User: The target is a DUF3465 domain-containing protein from Verrucomicrobiota: MIINIGEYVHIIHRQLFQSDAQRHFVGTVEGHEGNLIRVKGYLFAMDSSHSQFVRREQLRTRIVALSDAVIVNVLPSHVKIDHITYTHRPNGDIHITDGTDWRFDITHL
The starting binder is an antibody Fv: VH: EVQLVQSGAEVKKPGSSVKVSCKASGYTFTYYYMHWVRQAPGQGLEWIGEIEPVFGEAKYNQKFKDRATLTVDKSTSTAYMELSSLRSEDTAVYYCAREDDGYFYSPLDVWGQGTLVTVSS VL: DIQMTQSPSSVSASVGDRVTITCKASQSIIDELAWYQQKPGKSPKLLIYKALGPQSGVPSRFSDSGSGTDFTLTISSLQPEDFATYFCQQVFSDTWTFGGGTKVEIK

Computed backbone of the complex, before any changes:
């Protein structure tokens, strides 16, 4: 299994059509079975009016099918997974941070 | 066919408790959060809480946190809502409803038929 | 908690009328809003989730608009089966809240 229990993940649902909602999920892998992973974390949804990702407040456990429909990035174990925020720079760059000096560039994902 | 079938109507005295069941079929019970919502006669909808179906982790509307208990039985695909210290204002239809999980969307896409709980002396 | 203010509380209308129902959130919920239809004696039925669009089988006369705090459900030409109570709901915050409902009834 290439993704292990206890790892932190950033999950992007790929847009197949321009009208598809942009949604990311950030959390901890709690289990796996075949191509399915169980992830506990938070949804980040695009605010279309302000072109910024906003975290929904609900902690959720989701079943994610590993397929061509998703991009999964494994995050370093030192990340404060509950403190993830999105930074949108004027030049169009998008980074995720955890309130420390760690950042992860997701601009081209 | 996805279905949520609830237990029958109940008549209760003030100060007692009620436990309403919600039997799920037609889908994998452990993949979807279950919610409970009530509606007093002639009134709007009020969210009671939600429960994660694998480990039974529940979250409650603050109004109900001291009186409501949500549980699940995975082996029978059944969710339960217990409300204690009943008052006349708890007279309502109580619904279970499933949270849709498609593409990380969260509407309540399937509802039970409702259970009328009447609290009277 | 995020308060959802729905208006009007009721509307009397005739078949063929255009009906507009509004829903205002006390703070931004981005696009995390759902609309439900409830007929007398029945459980609510999901009609539209703003971020996804109308559910399968929902007639094209139902449409929604808005984002942030101000949302609208429109029935472009009211049909006899549309006489019901309509509720909005936000699913953005930890505590889910519903609008007070709008009863659409025969004039």
């Amino acid at each position: 299994m290439i993704i292990n229990i206890g790892e932190y993940v950033h999950i992007i649902h790929r847009q197949l059509f321009q009208s598809d909602a942009q949604r990311h999920f950030v959390g901890t892998v709690e289990g796996h079975e075949g191509n399915l992973i169980r992830v506990k974390g938070y949804l980040f949804a695009m605010d279309s009016s302000h072109s910024q990702f906003v975290r929904r407040e609900q902690l959720r456990t989701r079943i994610v099918a590993l397929s061509d429909a998703v991009i999964v990035n494994v995050l370093p174990s030192h990340v404060k997974i509950d403190h993830i925020t999105y930074t949108h720079r004027p030049n169009g760059d998008i980074h995720i941070t955890d309130g420390t000096d760690w950042r992860f560039d997701i601009t081209h994902l | 066919e996805v279905q949520l079938v609830q237990s029958g109507a109940e008549v209760k005295k003030p100060g007692s408790s009620v436990k309403v069941s919600c039997k799920a079929s037609g889908y994998t019970f452990t993949y979807y959060y279950m919610h409970w919502v009530r509606q007093a006669p002639g009134q709007g909808l009020e969210w009671i809480g939600e429960i994660e179906p694998v480990f039974g982790e529940a979250k409650y509307n603050q109004k109900f946190k001291d009186r409501a208990t949500l549980t699940v039985d995975k082996s029978t695909s059944t969710a339960y809502m217990e409300l204690s210290s009943l008052r006349s204002e708890d007279t309502a239809v109580y619904y279970c409803a499933r949270e849709d999980d498609g593409y990380f969307y969260s509407p309540l896409d399937v509802w039970g038929q409702g259970t009328l709980v009447t609290v009277s002396s | 908690d995020i308060q959802m203010t729905q208006s009007p509380s009721s509307v009397s209308a005739s078949v063929g009328d255009r009906v507009t129902i509004t829903c205002k959130a006390s703070q931004s919920i981005i696009d995390e809003l759902a609309w439900y239809q409830q007929k007398p004696g029945k459980s609510p039925k999901l009609l539209i989730y703003k971020a996804l669009g109308p559910q399968s089988g929902v007639p094209s006369r139902f449409s929604d608009s808005g984002s942030g705090t101000d949302f609208t459900l429109t029935i472009s030409s009211l049909q006899p089966e549309d006489f019901a109570t309509y509720f909005c709901q936000q699913v953005f915050s930890d505590t889910w809240t519903f609008g007070g409902g709008t009863k659409v009834e025969i004039k």
Where do they meet?

Reply: The site spans several strands and their loops. It is rich in basic residues, including Arg23, Arg38, Lys40, Arg56, Arg60 and Arg62, interspersed with the hydrophobic Phe25, Leu36, Leu43 and Ile63. Binder residues carry a VH or VL label, and unlabelled ones belong to the target. Numbering runs sequentially along each chain, not by an antibody scheme. All structures and binding effects here are computed predictions, not experimental findings.

User: Is VH Asp101→Asn predicted to let the binder engage the target more strongly?

Reply: Yes, more strongly in the model. This CDR-H3 aspartate forms a salt bridge with Arg62, whereas asparagine stays against Arg62 without the charge. The contacts don't explain why giving up that bridge helps. The variant becomes the parent sequence, the running best on which the next step builds.

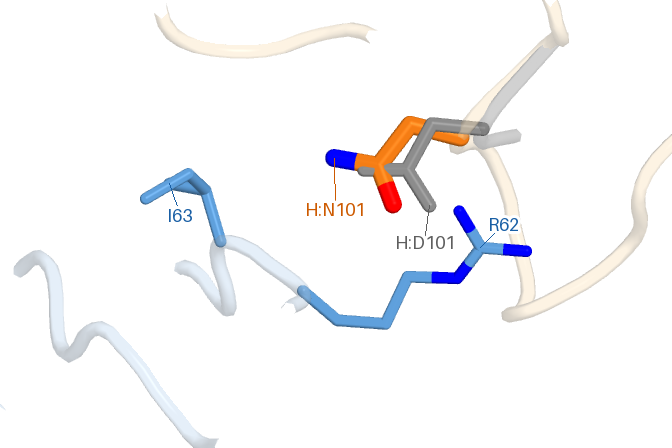
VH Asp101→Asn beside Arg62 and Ile63, with the old side chain gray, the new one orange and target residues blue. Throughout, dashed lines are the polar contacts of just the one model drawn; a bond that most other predictions lack is treated as absent in the text.

User: Does predicted binding get worse or better with VH Tyr33→His?

Reply: Worse, most likely. This CDR-H1 tyrosine lies against Arg60 and Thr61 and hydrogen-bonds to the Thr61 backbone. Histidine instead meets Arg62 and bonds to the Ile63 backbone, in a shifted pose that separates VH Glu57 from Lys40. The shorter side chain may be unable to reach the original partner. The parent sequence stays.

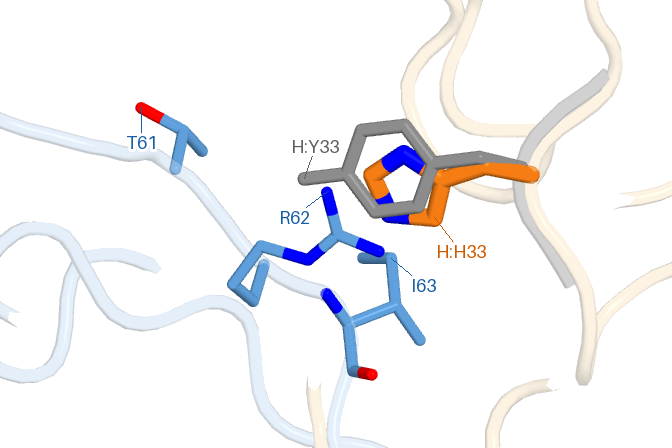
VH Tyr33→His near Thr61, Arg62 and Ile63, with the old binder overlaid on the new pose.

User: Comment on whether VL Ile30→Thr favours or disfavours modelled binding.

Reply: It strongly disfavours modelled binding. The CDR-L1 isoleucine rests against Ala45 and Asp47, while the smaller, more polar threonine keeps no lasting contact. The pose shifts, and VH Tyr33 and VH Glu50 lose their hold on Arg60, suggesting that this position helps seat the whole Fv. The change is dropped.

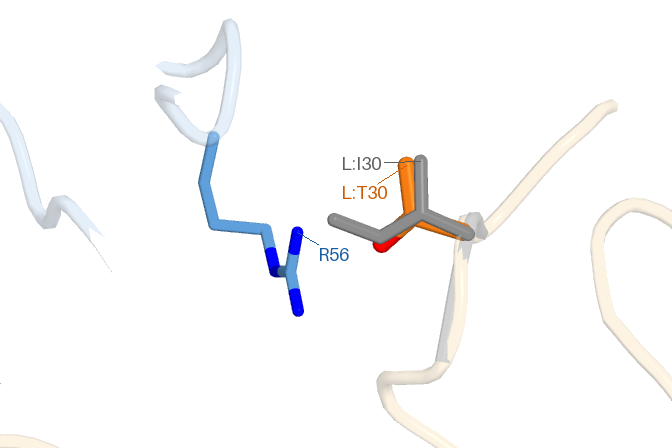
VL Ile30→Thr near Arg56, with the old binder overlaid on the new pose.

User: Will VH Phe55→Tyr together with VL Ile30→His give stronger predicted engagement?

Reply: Yes, the prediction is stronger, and both enter the parent sequence. VL His30 trades the isoleucine's Ala45 contact for Val54 and adds a hydrogen bond to Asp47. Neighbouring VL Asp31 gains hydrogen bonding to Ser48, although VH Glu52 loses its salt bridge to Arg38. In CDR-H2, either ring at VH 55 only grazes Glu30. The new polar contacts may help, but neither change is tested alone.

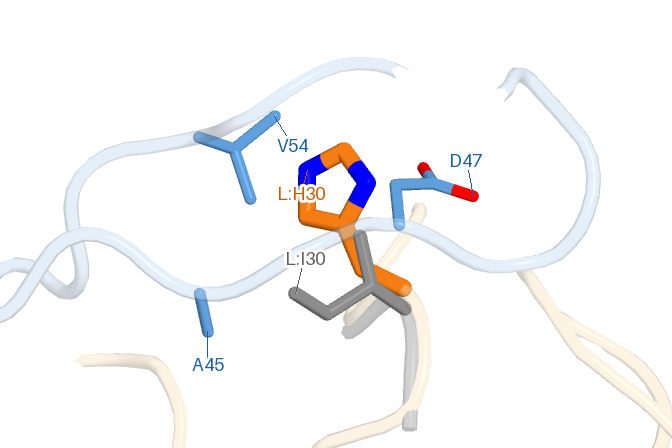
VL Ile30→His with Ala45, Asp47 and Val54.

User: Is binding expected to get worse or better with VH Tyr33→Ser?

Reply: Much worse, by the prediction. The tyrosine's contact with Arg60 and its bond to the Thr61 backbone disappear, and VL Val91 loses its backbone bond to Gln58. Serine keeps a hydroxyl but is presumably too short to deliver it. The tyrosine stays.

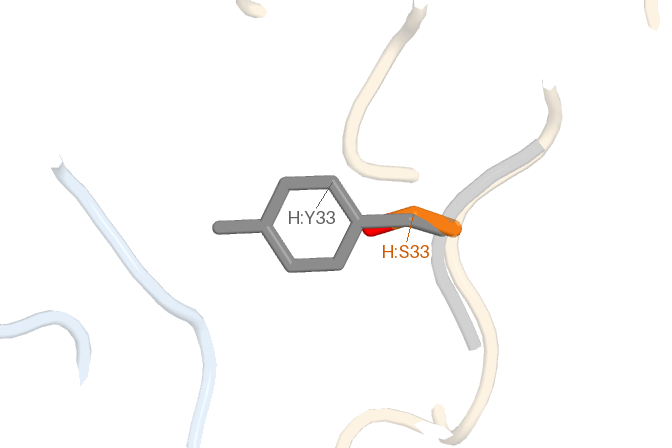
VH Tyr33→Ser, with the old binder overlaid on the new pose.

User: Does pairing VH Glu99→Tyr with VH Tyr105→Trp favour or disfavour computed binding?

Reply: It heavily disfavours computed binding. Both sit in CDR-H3. The glutamate's salt bridges to Arg60 and Arg62 give way to tyrosine hydrogen bonds with Arg56 and Arg60. VH Tyr105 only brushes Arg62, whereas tryptophan spreads across His13, Arg23, Phe25, Leu43 and Arg62. The lost charge may outweigh the added packing, though this step cannot separate them. Neither is kept.

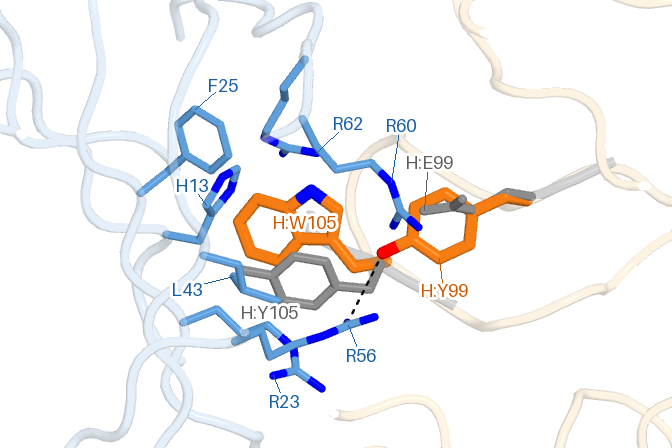
VH Glu99→Tyr and VH Tyr105→Trp among His13, Arg23, Phe25, Leu43, Arg56, Arg60 and Arg62.

User: Will VH Tyr31→Asn plus VH Tyr33→Phe make the modelled binder engage more strongly?

Reply: No, far less strongly in the model. VH Tyr31 covers hydrophobic Leu36 and Ile63, while asparagine hardly reaches Leu36. Phenylalanine at VH 33 touches Thr61 but has no hydroxyl for its backbone. CDR-L3 also loses backbone bonds to Glu57 and Gln58. Either change could be responsible, and both are dropped.

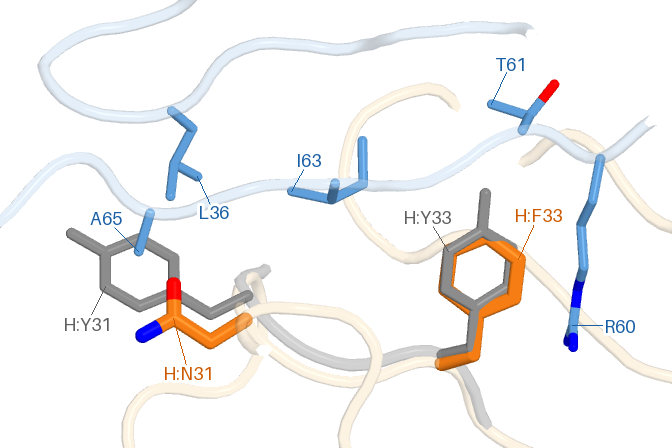
VH Tyr31→Asn and VH Tyr33→Phe near Leu36, Arg60, Thr61 and Ile63, with the old binder overlaid on the new pose.

User: Does predicted binding get worse or better with VH Glu57→Asp and VH Glu99→Arg?

Reply: Far worse, most likely. In the parent sequence, VH Glu57 in CDR-H2 pairs with Lys40, and VH Glu99 with Arg60 and Arg62. The variant adopts a different pose, with the aspartate at Arg89 and Pro90 and the new arginine lacking a stable partner. Repulsion from the target's arginines is plausible, but the shortened acid may contribute. Neither carries forward.

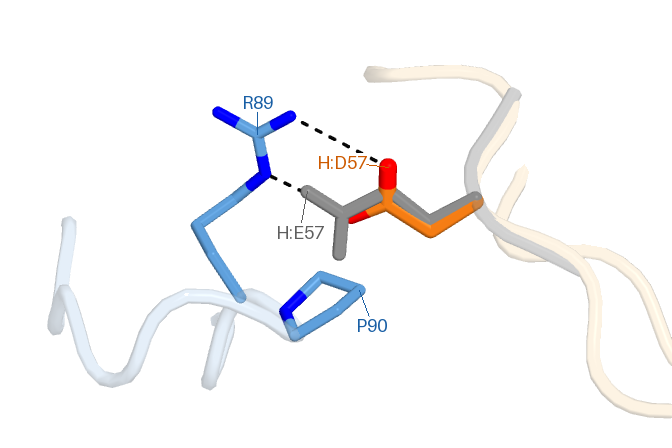
VH Glu57→Asp near Arg89 and Pro90, with the old binder overlaid on the new pose.

User: Comment on whether VH Asn101→Trp favours or disfavours predicted binding.

Reply: It disfavours predicted binding. The asparagine now hydrogen-bonds to Arg62. Tryptophan replaces that bond with packing against Phe25, Leu43, Arg60 and Arg62, so a compact polar group seems to suit this spot better than a broad ring. Asparagine remains.

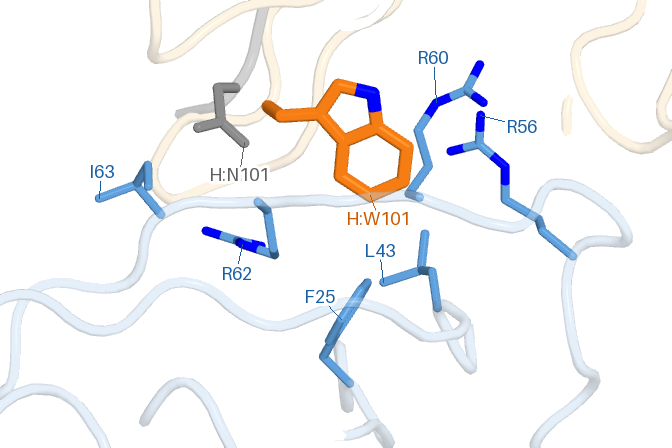
VH Asn101→Trp with Phe25, Leu43, Arg60 and Arg62.

User: Is VL Val91→Tyr expected to let the binder engage more strongly?

Reply: No, it is expected to engage less strongly. This CDR-L3 position keeps its backbone bond to Gln58, and the ring adds contact with Arg56. Those contacts don't account for the decline. The parent sequence retains valine.

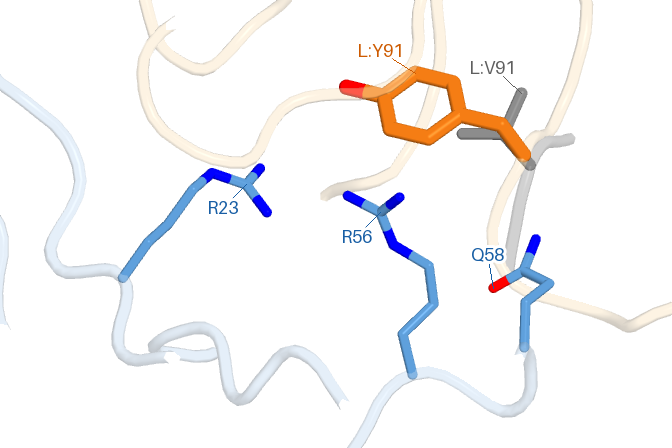
VL Val91→Tyr beside Arg23, Arg56 and Gln58.

User: Does modelled binding get worse or better with VL Leu52→Phe?

Reply: Most likely neither. The CDR-L2 leucine skims Ala21 and Arg23, and phenylalanine settles more fully against them. The extra contact apparently adds little, and the change is not kept.

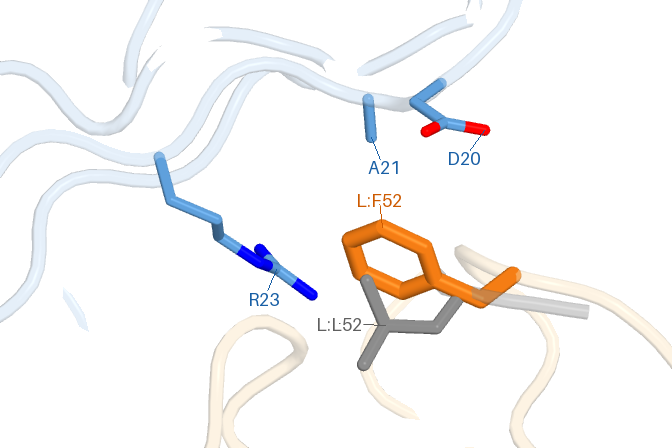
VL Leu52→Phe next to Asp20, Ala21 and Arg23.

User: Does VL Tyr49→Gln favour or disfavour computed binding?

Reply: It does neither in the model. This framework tyrosine has only marginal contact with Arg23 and Arg56 in the parent sequence, and glutamine just brushes Arg23, so there is probably little to lose. Tyrosine stays.

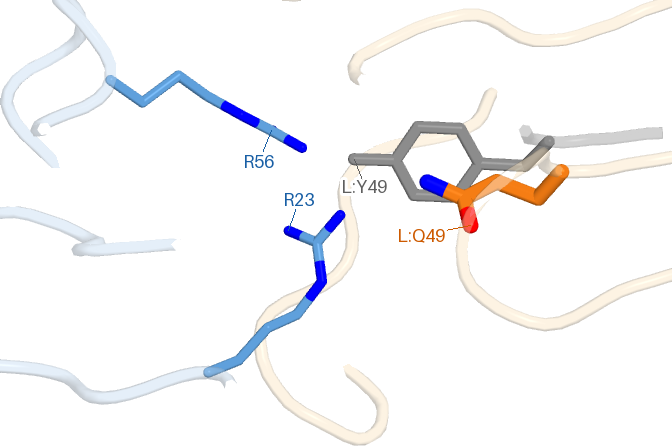
VL Tyr49→Gln with Arg23 and Arg56.

User: Will VL Asp94→Lys make predicted engagement stronger?

Reply: No, the binder is predicted to engage about as strongly. Lysine removes a like-charge approach between this CDR-L3 aspartate and Glu57. Both residues lie against Glu57 and bond to it through their own backbone, which may matter more than charge. The parent sequence is unchanged.

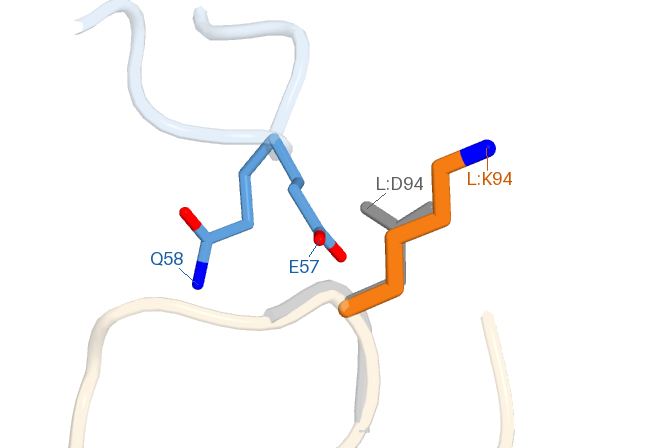
VL Asp94→Lys beside Glu57 and Gln58.

User: Is binding expected to get worse or better with VH Tyr103→Pro?

Reply: Better, according to the prediction. Both residues lean on His13 from CDR-H3, so the differences lie elsewhere. The VH Asp100 backbone gains a bond to Arg62 as VH Glu99 loses its salt bridge there, and VH Glu52 and VH Val54 regain Arg38. Proline restricts the backbone and may hold the loop in a useful shape. It joins the parent sequence.

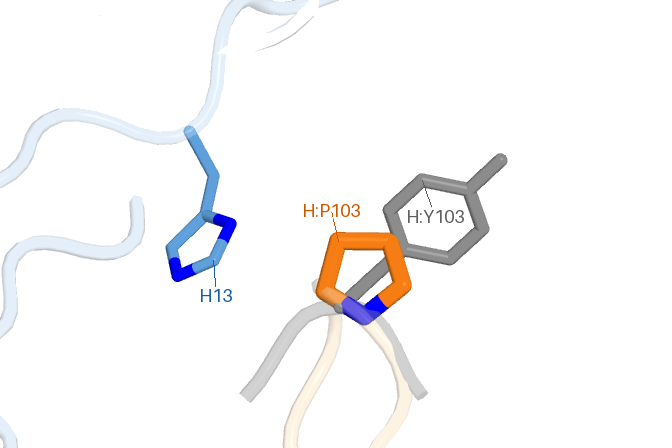
VH Tyr103→Pro next to His13.

User: On this parent sequence, does VH Tyr33→Ser favour or disfavour modelled binding?

Reply: It again strongly disfavours modelled binding. Serine replaces none of the tyrosine's contacts with Arg60 and Thr61, and the backbones of VH Asp100 and VH Asn101 release Arg62. The need for tyrosine seems to persist in this background, and it stays.

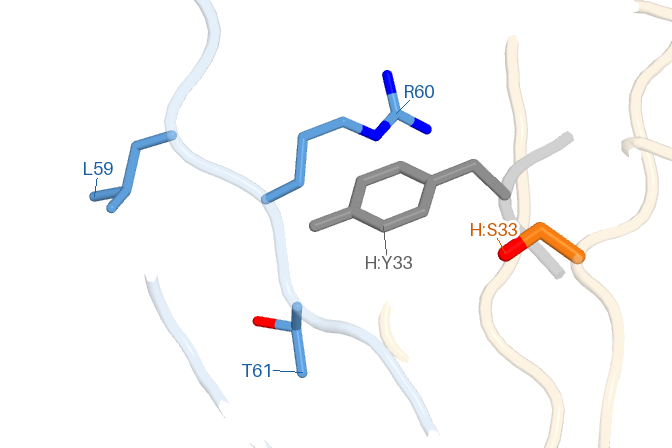
VH Tyr33→Ser with Leu59, Arg60 and Thr61.

User: Is VL Ser93→Gly predicted to let the binder engage more strongly?

Reply: No, about as strongly in the model. The CDR-L3 serine's backbone bonds to Gln58, whereas glycine only skims Glu57 and Gln58. Around Arg62, CDR-H3 loses backbone bonds but VH Glu99 recovers its salt bridge, so gains and losses may cancel. Serine is retained.

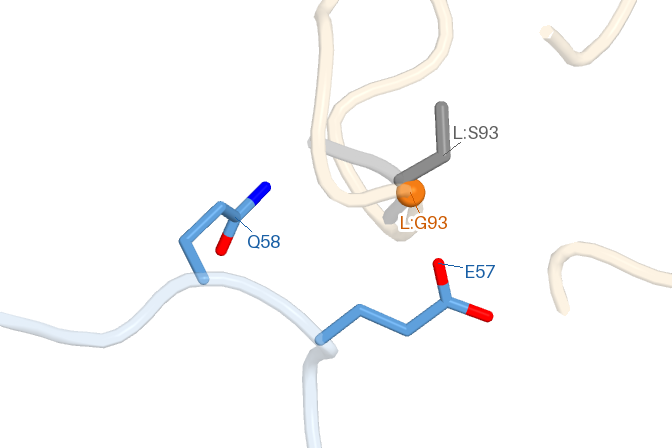
VL Ser93→Gly near Glu57 and Gln58.

User: Which design is best overall?

Reply: The one carrying VH Phe55→Tyr, VH Asp101→Asn, VH Tyr103→Pro and VL Ile30→His. Its predicted binding is far better than the starting design's, and its interface is modelled with confidence.

Its sequence is: VH: EVQLVQSGAEVKKPGSSVKVSCKASGYTFTYYYMHWVRQAPGQGLEWIGEIEPVYGEAKYNQKFKDRATLTVDKSTSTAYMELSSLRSEDTAVYYCAREDNGPFYSPLDVWGQGTLVTVSS VL: DIQMTQSPSSVSASVGDRVTITCKASQSIHDELAWYQQKPGKSPKLLIYKALGPQSGVPSRFSDSGSGTDFTLTISSLQPEDFATYFCQQVFSDTWTFGGGTKVEIK

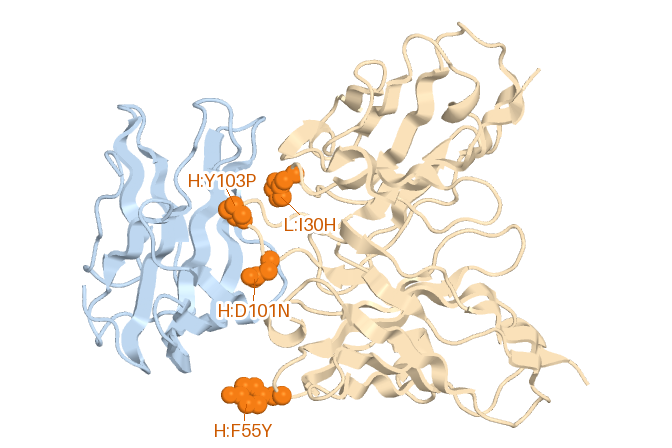
The whole final complex, with the target pale blue, the binder pale orange and the changed side chains as orange spheres.

User: What does this target want from a binder?

Reply: The predictions favour tyrosine at VH 33, lying against Arg60 and bonding to the Thr61 backbone, with VH Tyr31 covering Leu36 and Ile63. In the best design, acids meet the basic surface: VH Glu50 and VH Glu99 at Arg60, VH Glu52 at Arg38, VH Glu57 at Lys40, and VL Glu32 at Arg23 and Arg56. Neither these acids nor VH Tyr31 are changed alone, so their importance is inferred.

In CDR-H3, the predictions prefer neutral, compact asparagine at VH 101 beside Arg62, and proline at VH 103. With those in place, VH Tyr105 lies across His13, Arg23, Phe25 and Leu43. VL 30 appears to need a side chain that reaches Asp47, as isoleucine and histidine do. CDR-L3 holds Glu57 and Gln58 largely through its backbone, and the changes tried at VL 49, 52, 93 and 94 make little difference.

The predictions argue against shortening VH Tyr33, putting threonine at VL 30, and adding large rings at VH 101 or VL 91, even though those rings touch more of the target. Less certainly, since the evidence comes from paired changes, they also disfavour removing or reversing the charge at VH 99.